# Side-chain changes in a minibinder for a D-2-hydroxyacid dehydrogenase

The target was a D-2-hydroxyacid dehydrogenase from Actinomycetota, or possibly one domain of it: MCKLRVLMTNEPRSYRETIALALEAARPQAHVIVAEPGALDPEVRRLSPRLVICSRATALVEAQVPVWLELYSEHGPDSTVSFAGQRSTVKGMELEDLIRIFDLTIDFALDAV

The starting binder had 68 residues: DIKSEFRRIIEEFEEYADNETVRRIVEIARSELEEYEDEDDEDDEDRERFLRLLKMLKKIFERIKRRQ

The predicted pose of the binder on its target:
Amino acid sequence: MCKLRVLMTNEPRSYRETIALALEAARPQAHVIVAEPGALDPEVRRLSPRLVICSRATALVEAQVPVWLELYSEHGPDSTVSFAGQRSTVKGMELEDLIRIFDLTIDFALDAV
Amino acid sequence: DIKSEFRRIIEEFEEYADNETVRRIVEIARSELEEYEDEDDEDDEDRERFLRLLKMLKKIFERIKRRQ
Repeated sequence: MCKLRVLMTNEPRSYRETIALALEAARPQAHVIVAEPGALDPEVRRLSPRLVICSRATALVEAQVPVWLELYSEHGPDSTVSFAGQRSTVKGMELEDLIRIFDLTIDFALDAV
Repeated sequence: DIKSEFRRIIEEFEEYADNETVRRIVEIARSELEEYEDEDDEDDEDRERFLRLLKMLKKIFERIKRRQ
């Protein structure tokens, strides 16, 4: 059974590590890799993750990652989600929403077969 | 206060310490609390960082309780 790679770079380290553990516990199909924000682009190139969770999406993420989530804007609880280039704004992102986004990412991968 | 709530949630997690995921989360949370307690004058960024983690821990705990 193949795991789907997720890359998470949100600060602080304790936050991204905690979410990684929770997401993997909720969905064993998830392999969540955590890295510092400065390593976002190198890790996207190395891992080709299907889902990226970050605080600020880069041009590389926007161009190459099928599903990405810009979690927590500078101005409040709003987040930006992109599914295959279709962007939306979500208020109040919670753990259950992250799990739902992961489930949708799997569905995209399965439908591409 | 915020530190007291953080300690309480860690103690609640410890009731489920036979779960490996819970145990690792407790280790992360305890380490963060120790770093936070070493600061006498909290700035807004440190407080917001700590609150964000606290909020996430509460949601994880609620999810664990529902599975019991």

The site centred on a target helix spanning Ser14 to Ala26, flanked by Pro12, Arg27 and a patch from Glu94 to Ile99. The binder faced it with helices 2 and 3. All structures and binding outcomes here were computed, and none was measured.

## 1. Ile28→His/Leu53→His

For this variant, predicted binding strength shrank sharply. Binder Ile28, in helix 2, had rested on target Ser14 and Glu17, and binder Leu53, in helix 3, on target Ser14 and Thr18. With both replaced, no reliable binding arrangement emerged. Polar rings may have suited this close packing poorly.

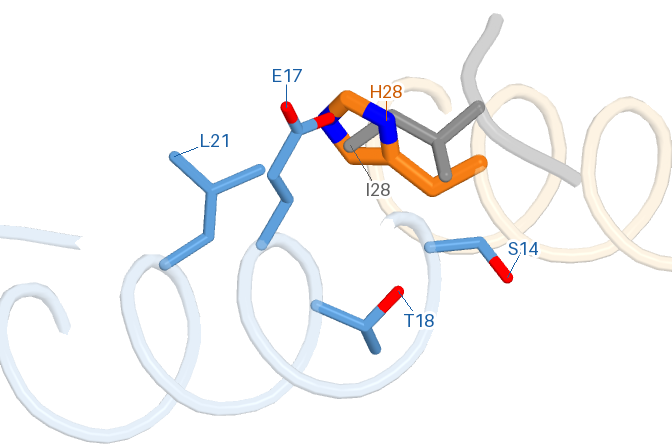
Ile28→His near target Ser14, Glu17, Thr18 and Leu21, with the old side chain gray, the new one orange and target residues blue. These views use one predicted model apiece and draw its polar contacts as dashes; only those that persist from model to model count as bonds in the text.

## 2. Arg67→Lys

Predicted affinity after this change was about the same. Arg67, at the binder's C-terminal end, had sat near the like-charged target Arg27, while lysine made no lasting contact. Easing that apparent repulsion brought no clear benefit, and the starting design remained the running best.

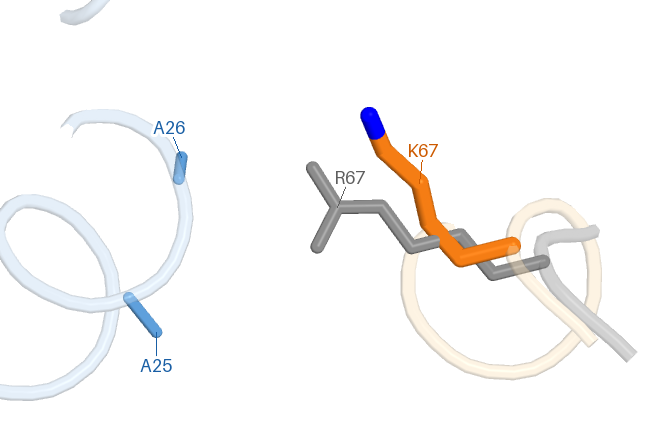
Arg67→Lys near target Ala25 and Ala26.

## 3. Ile28→Trp/Arg52→Asn/Leu53→Phe

These changes greatly weakened modelled affinity, leaving the binder's placement uncertain. Large rings replaced both aliphatic side chains around target Ser14, and a short amide replaced the arginine that had lain against target Tyr15 and Tyr72. Crowding was a plausible cause, though no change was isolated.

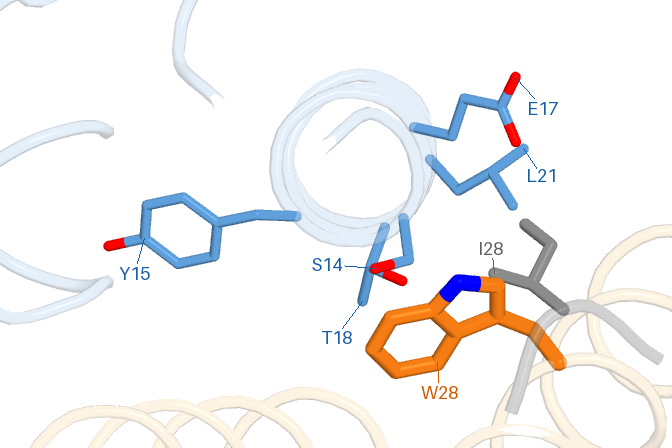
Ile28→Trp near target Ser14, Tyr15, Glu17, Thr18 and Leu21.

## 4. Arg24→Met/Leu53→Lys

Predicted binding dropped steeply, and no dependable complex was found. Binder Arg24 had leaned on target Leu21, a contact methionine could in principle supply. The likelier problem was lysine, since burying a charge against target Ser14 and Thr18 would be costly.

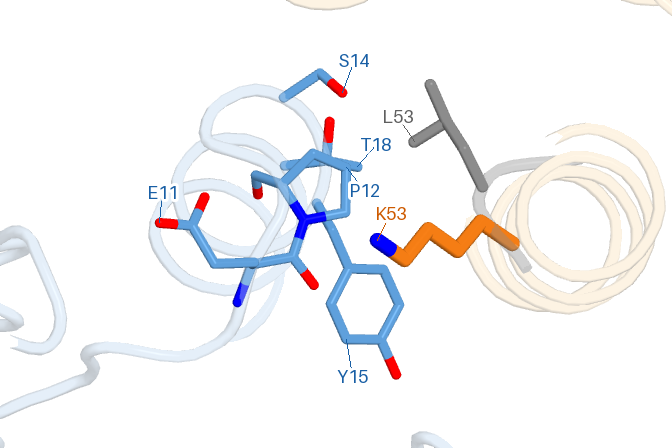
Leu53→Lys, laid onto the earlier design's pose, near target Pro12, Ser14, Tyr15 and Thr18.

## 5. Lys59→Gln

With this change, predicted binding strength grew greatly, giving a new running best. Lys59, in binder helix 3, had formed a salt bridge with target Glu94. Glutamine still packed there and added a hydrogen bond to the backbone of target Leu95. Elsewhere, binder Arg66 lost its salt bridge to target Glu96, and binder Arg67 left target Arg27. A well-placed backbone hydrogen bond may have been worth more than ion pairs, which water often weakens.

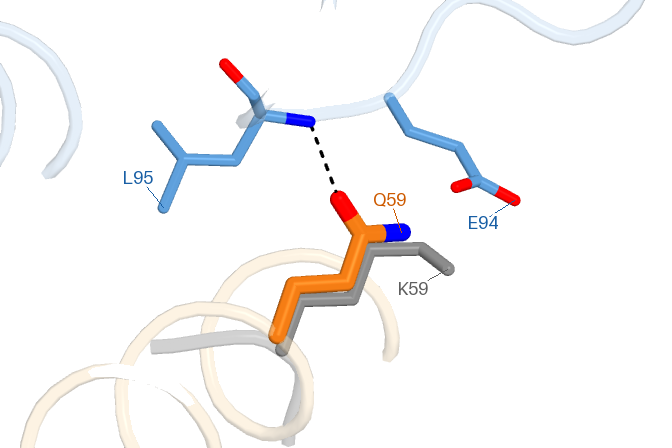
Lys59→Gln beside target Glu94 and Leu95.

## 6. Glu32→Asn/Ile60→Leu

Modelled affinity was much reduced, with no trustworthy placement of the binder. Binder Glu32 had hydrogen-bonded to target Ser14, and binder Ile60 had packed against target Ala22 and Leu95. Leucine matches isoleucine in size but branches differently, which could matter in a snug spot, although the asparagine might also have contributed.

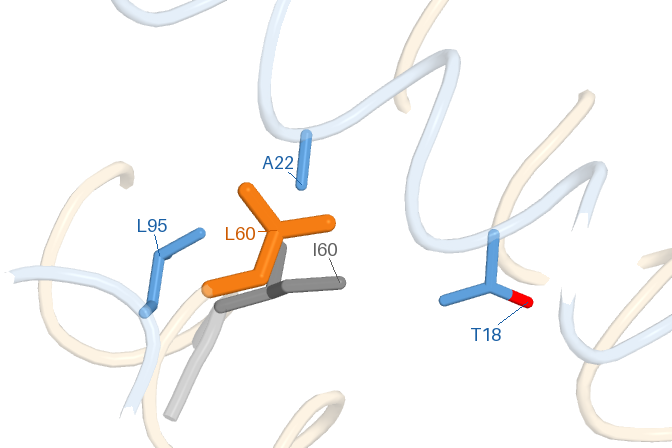
Ile60→Leu near target Thr18, Ala22 and Leu95.

## 7. Arg24→Lys/Ile25→Ala/Glu32→His

These helix 2 changes weakened predicted affinity. Lysine kept the contact with target Leu21, while histidine kept the hydrogen bond to target Ser14 and reached target Pro12. The binder's Arg66 salt bridge also returned. Alanine, however, only grazed target Leu21, so lost hydrophobic cover seemed the likeliest cost.

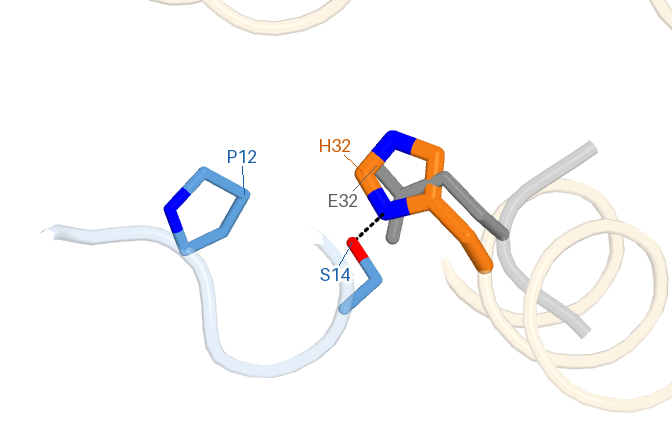
Glu32→His beside target Pro12 and Ser14.

## 8. Arg49→Asp/Met56→Leu

Predicted binding rose, and this pair was carried forward. Both positions lay in binder helix 3. Aspartate rested on target Pro12, as arginine had. Leucine kept methionine's contacts with target Tyr15, Ile19 and Leu95 and added Thr18, while binder Arg66 regained target Glu96. The branched, less flexible leucine may have filled this hydrophobic patch better, but its share of the gain could not be separated.

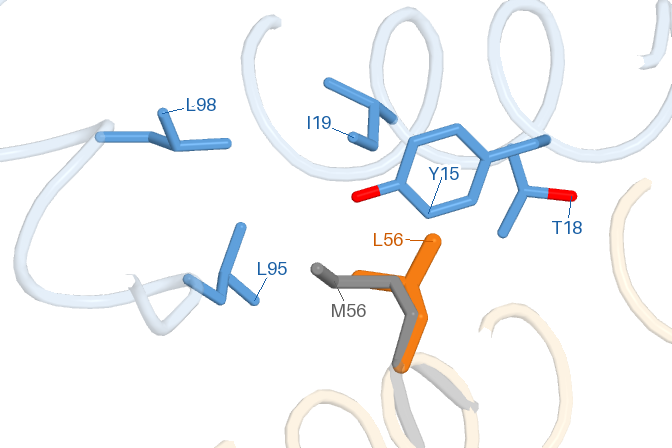
Met56→Leu among target Tyr15, Thr18, Ile19 and Leu95.

## 9. Arg8→Glu/Lys55→Asn

For this variant, predicted binding strength persisted, and the running best stood. Neither binder position, in helices 1 and 3 respectively, touched the target steadily before or after. Contacts from binder Arg52 to target Tyr72 and binder Leu56 to target Leu95 lapsed at no evident cost.

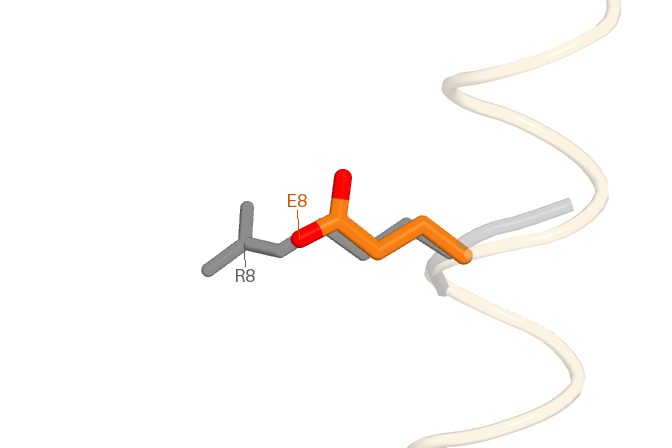
Arg8→Glu, with no target residue close enough to draw.

## 10. Ile28→His/Ile60→Phe

Computed affinity was greatly reduced. Histidine held target Glu17 but lost Ser14. Phenylalanine touched target Leu95 as well as Ala22, and binder Arg67 again approached target Arg27. Either ring could have fitted poorly where a compact isoleucine had been.

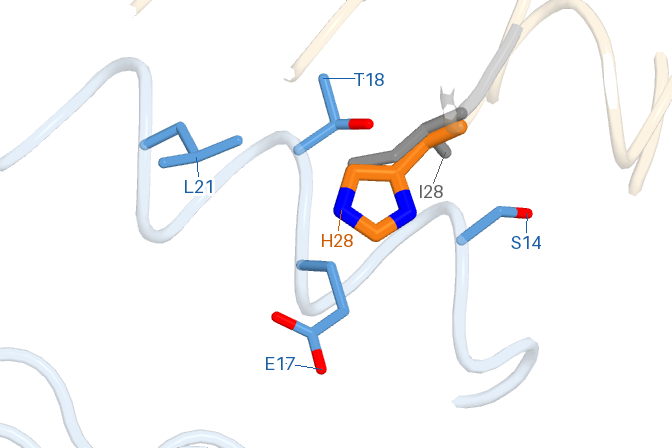
Ile28→His near target Ser14, Glu17, Thr18 and Leu21.

## 11. Glu48→Arg/Arg52→Leu/Glu62→Arg

These helix 3 changes improved predicted affinity and gave a new running best. Leucine kept arginine's packing on target Tyr15 but not Tyr72. Binder Arg48 made no steady contact, binder Arg62 newly brushed target Glu94, and binder Leu56 lost target Leu95. The contacts did not clearly explain the gain, though a nonpolar partner for the tyrosine or positive charge near the glutamate could have helped.

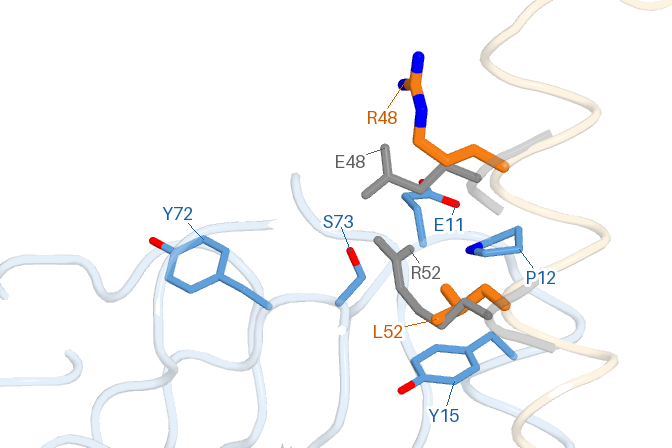
Arg52→Leu and Glu48→Arg near target Glu11, Pro12, Tyr15 and Tyr72.

## 12. Ile28→Ala

Predicted binding dropped. Alanine gave up isoleucine's packing on target Ser14 and Glu17 and only just reached target Thr18. This lone change showed that the isoleucine contributed in the model, probably by filling space against the target helix.

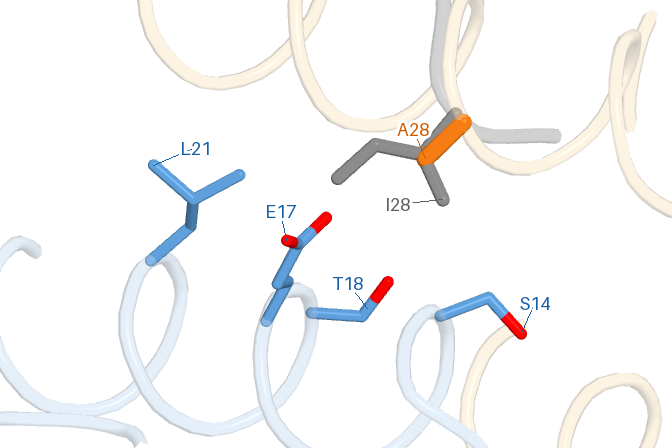
Ile28→Ala near target Ser14, Glu17, Thr18 and Leu21.

## 13. Asp49→Ser/Leu56→Lys

Modelled binding strength shrank markedly, and the binder shifted. Serine left target Pro12, and lysine abandoned target Tyr15, Thr18 and Ile19 for a salt bridge with Glu94. Binder Leu52, Leu53 and Gln59 each lost packing, while binder Asp46 and Phe50 came into contact. A charge in the hydrophobic centre probably forced the rearrangement.

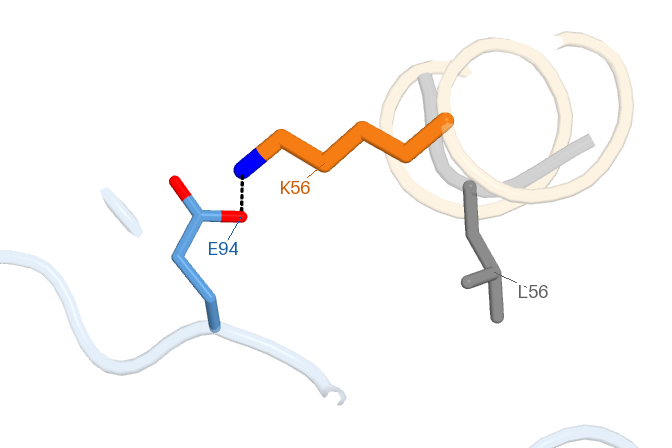
Leu56→Lys beside target Glu94, with the old binder laid onto the new pose.

## 14. Leu52→Phe/Gln59→Asn

Predicted affinity was much reduced. Phenylalanine kept target Tyr15 and added Tyr72. Asparagine, one carbon shorter than glutamine, only skimmed target Glu94 and Leu95 and lost the backbone hydrogen bond, apparently for lack of reach.

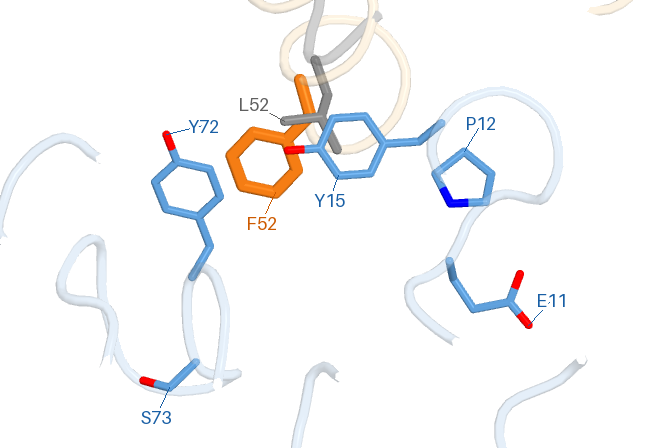
Leu52→Phe near target Pro12, Tyr15 and Tyr72.

## 15. Asp49→Thr/Gln59→Asn

This pair weakened computed affinity. Threonine retained aspartate's contact with target Pro12, while asparagine again missed the backbone of target Leu95. The repeated loss supported the idea that the amide needed glutamine's length.

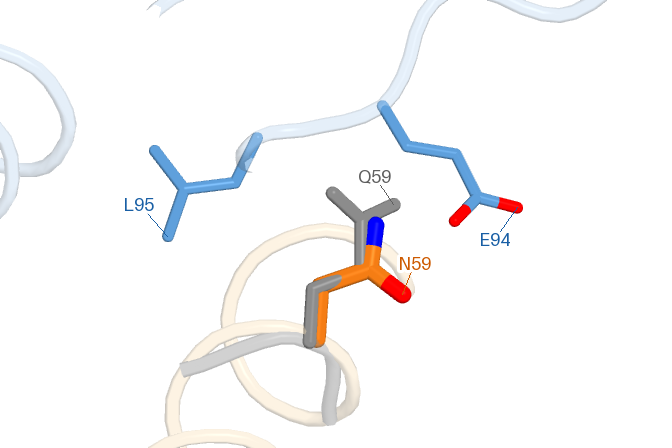
Gln59→Asn beside target Glu94 and Leu95.

## 16. Arg24→Leu/Leu52→Phe

Predicted binding dropped. Leucine packed on target Leu21 as arginine had, and phenylalanine again reached target Tyr72 as well as Tyr15. The contacts offered no explanation, but both variants with binder Phe52 had fared worse despite its wider reach.

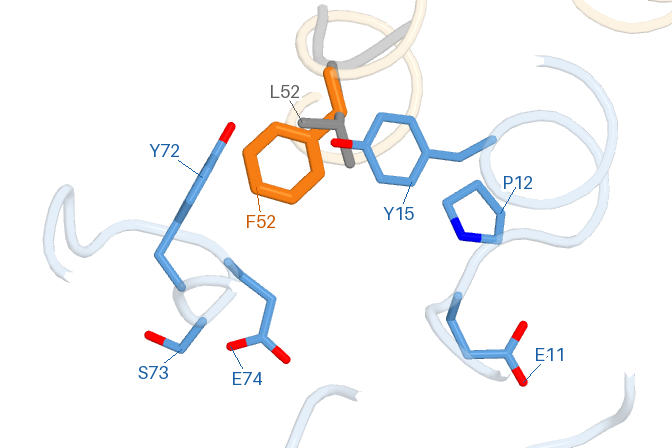
Leu52→Phe near target Pro12, Tyr15, Tyr72 and Ser73.

## 17. Ile28→Tyr/Leu56→Met/Leu57→Thr

Predicted binding strength shrank considerably. Tyrosine kept isoleucine's contacts and added target Leu21, methionine traded target Thr18 for Leu95, and threonine lost a light touch on Thr18. Binder Leu53 also left target Thr18, and binder Thr21 left target Ala25. The bulky tyrosine may have pried the helices apart, though the other changes could share responsibility.

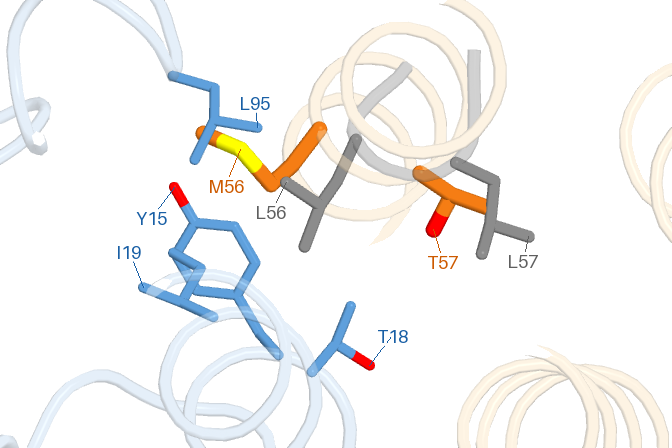
Leu56→Met and Leu57→Thr near target Tyr15, Thr18, Ile19 and Leu95.

## 18. Glu32→Ala/Glu34→Ala/Leu51→Gln

Predicted affinity was essentially unchanged, and these changes were not kept. Binder Ala32 hardly reached target Ser14, where glutamate had packed, and binder positions 34 and 51 made no steady contact either way. Glu32 therefore seemed dispensable in this design.

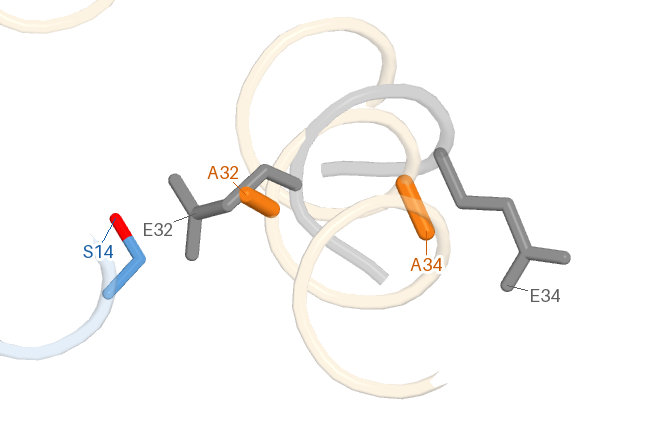
Glu32→Ala and Glu34→Ala, with target Ser14.

## What this target wants from a binder

The best design overall was variant 11, carrying Glu48→Arg/Arg49→Asp/Arg52→Leu/Met56→Leu/Lys59→Gln/Glu62→Arg. It had a confidently modelled interface and was predicted to bind far better than the start.

Its sequence was: DIKSEFRRIIEEFEEYADNETVRRIVEIARSELEEYEDEDDEDDEDRRDFLLLLKLLKQIFRRIKRRQ

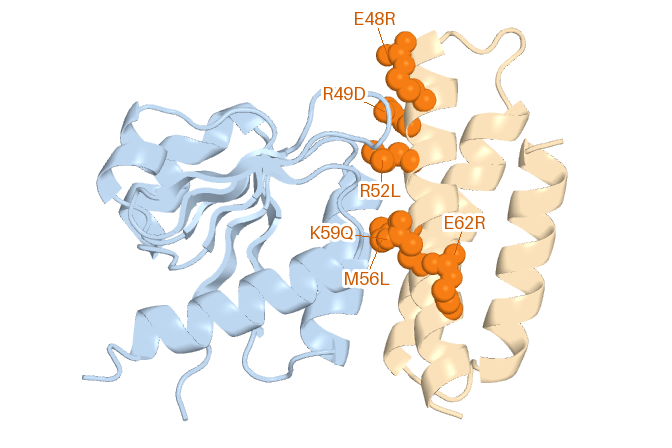
The final complex, with the target pale blue, the binder pale orange and side chains that differ from the start as orange spheres.

The predictions favored medium-sized aliphatic side chains along the target helix: binder Ile25 on target Thr18 and Leu21, Ile28 on Ser14 and Glu17, Leu52 on Tyr15, Leu53 on Ser14 and Thr18, Leu56 on Tyr15, Thr18 and Ile19, and Ile60 on Ala22. Only Ile28 was tested alone, so the others rested on combined changes.

The clearest gain came from binder Gln59, a neutral side chain long enough to hydrogen-bond to the backbone of target Leu95. Nearby, binder Arg63 and Arg66 paired with target Glu96, although the Arg66 bridge came and went without tracking the outcome.

The predictions argued against rings at binder positions 28, 52, 53 and 60, lysine at 53 or 56, alanine at 25 or 28, and asparagine at 59. They left more freedom at binder positions 8, 32, 34, 51, 55 and 67. Overall, they favored a close fit over simply touching more of the target.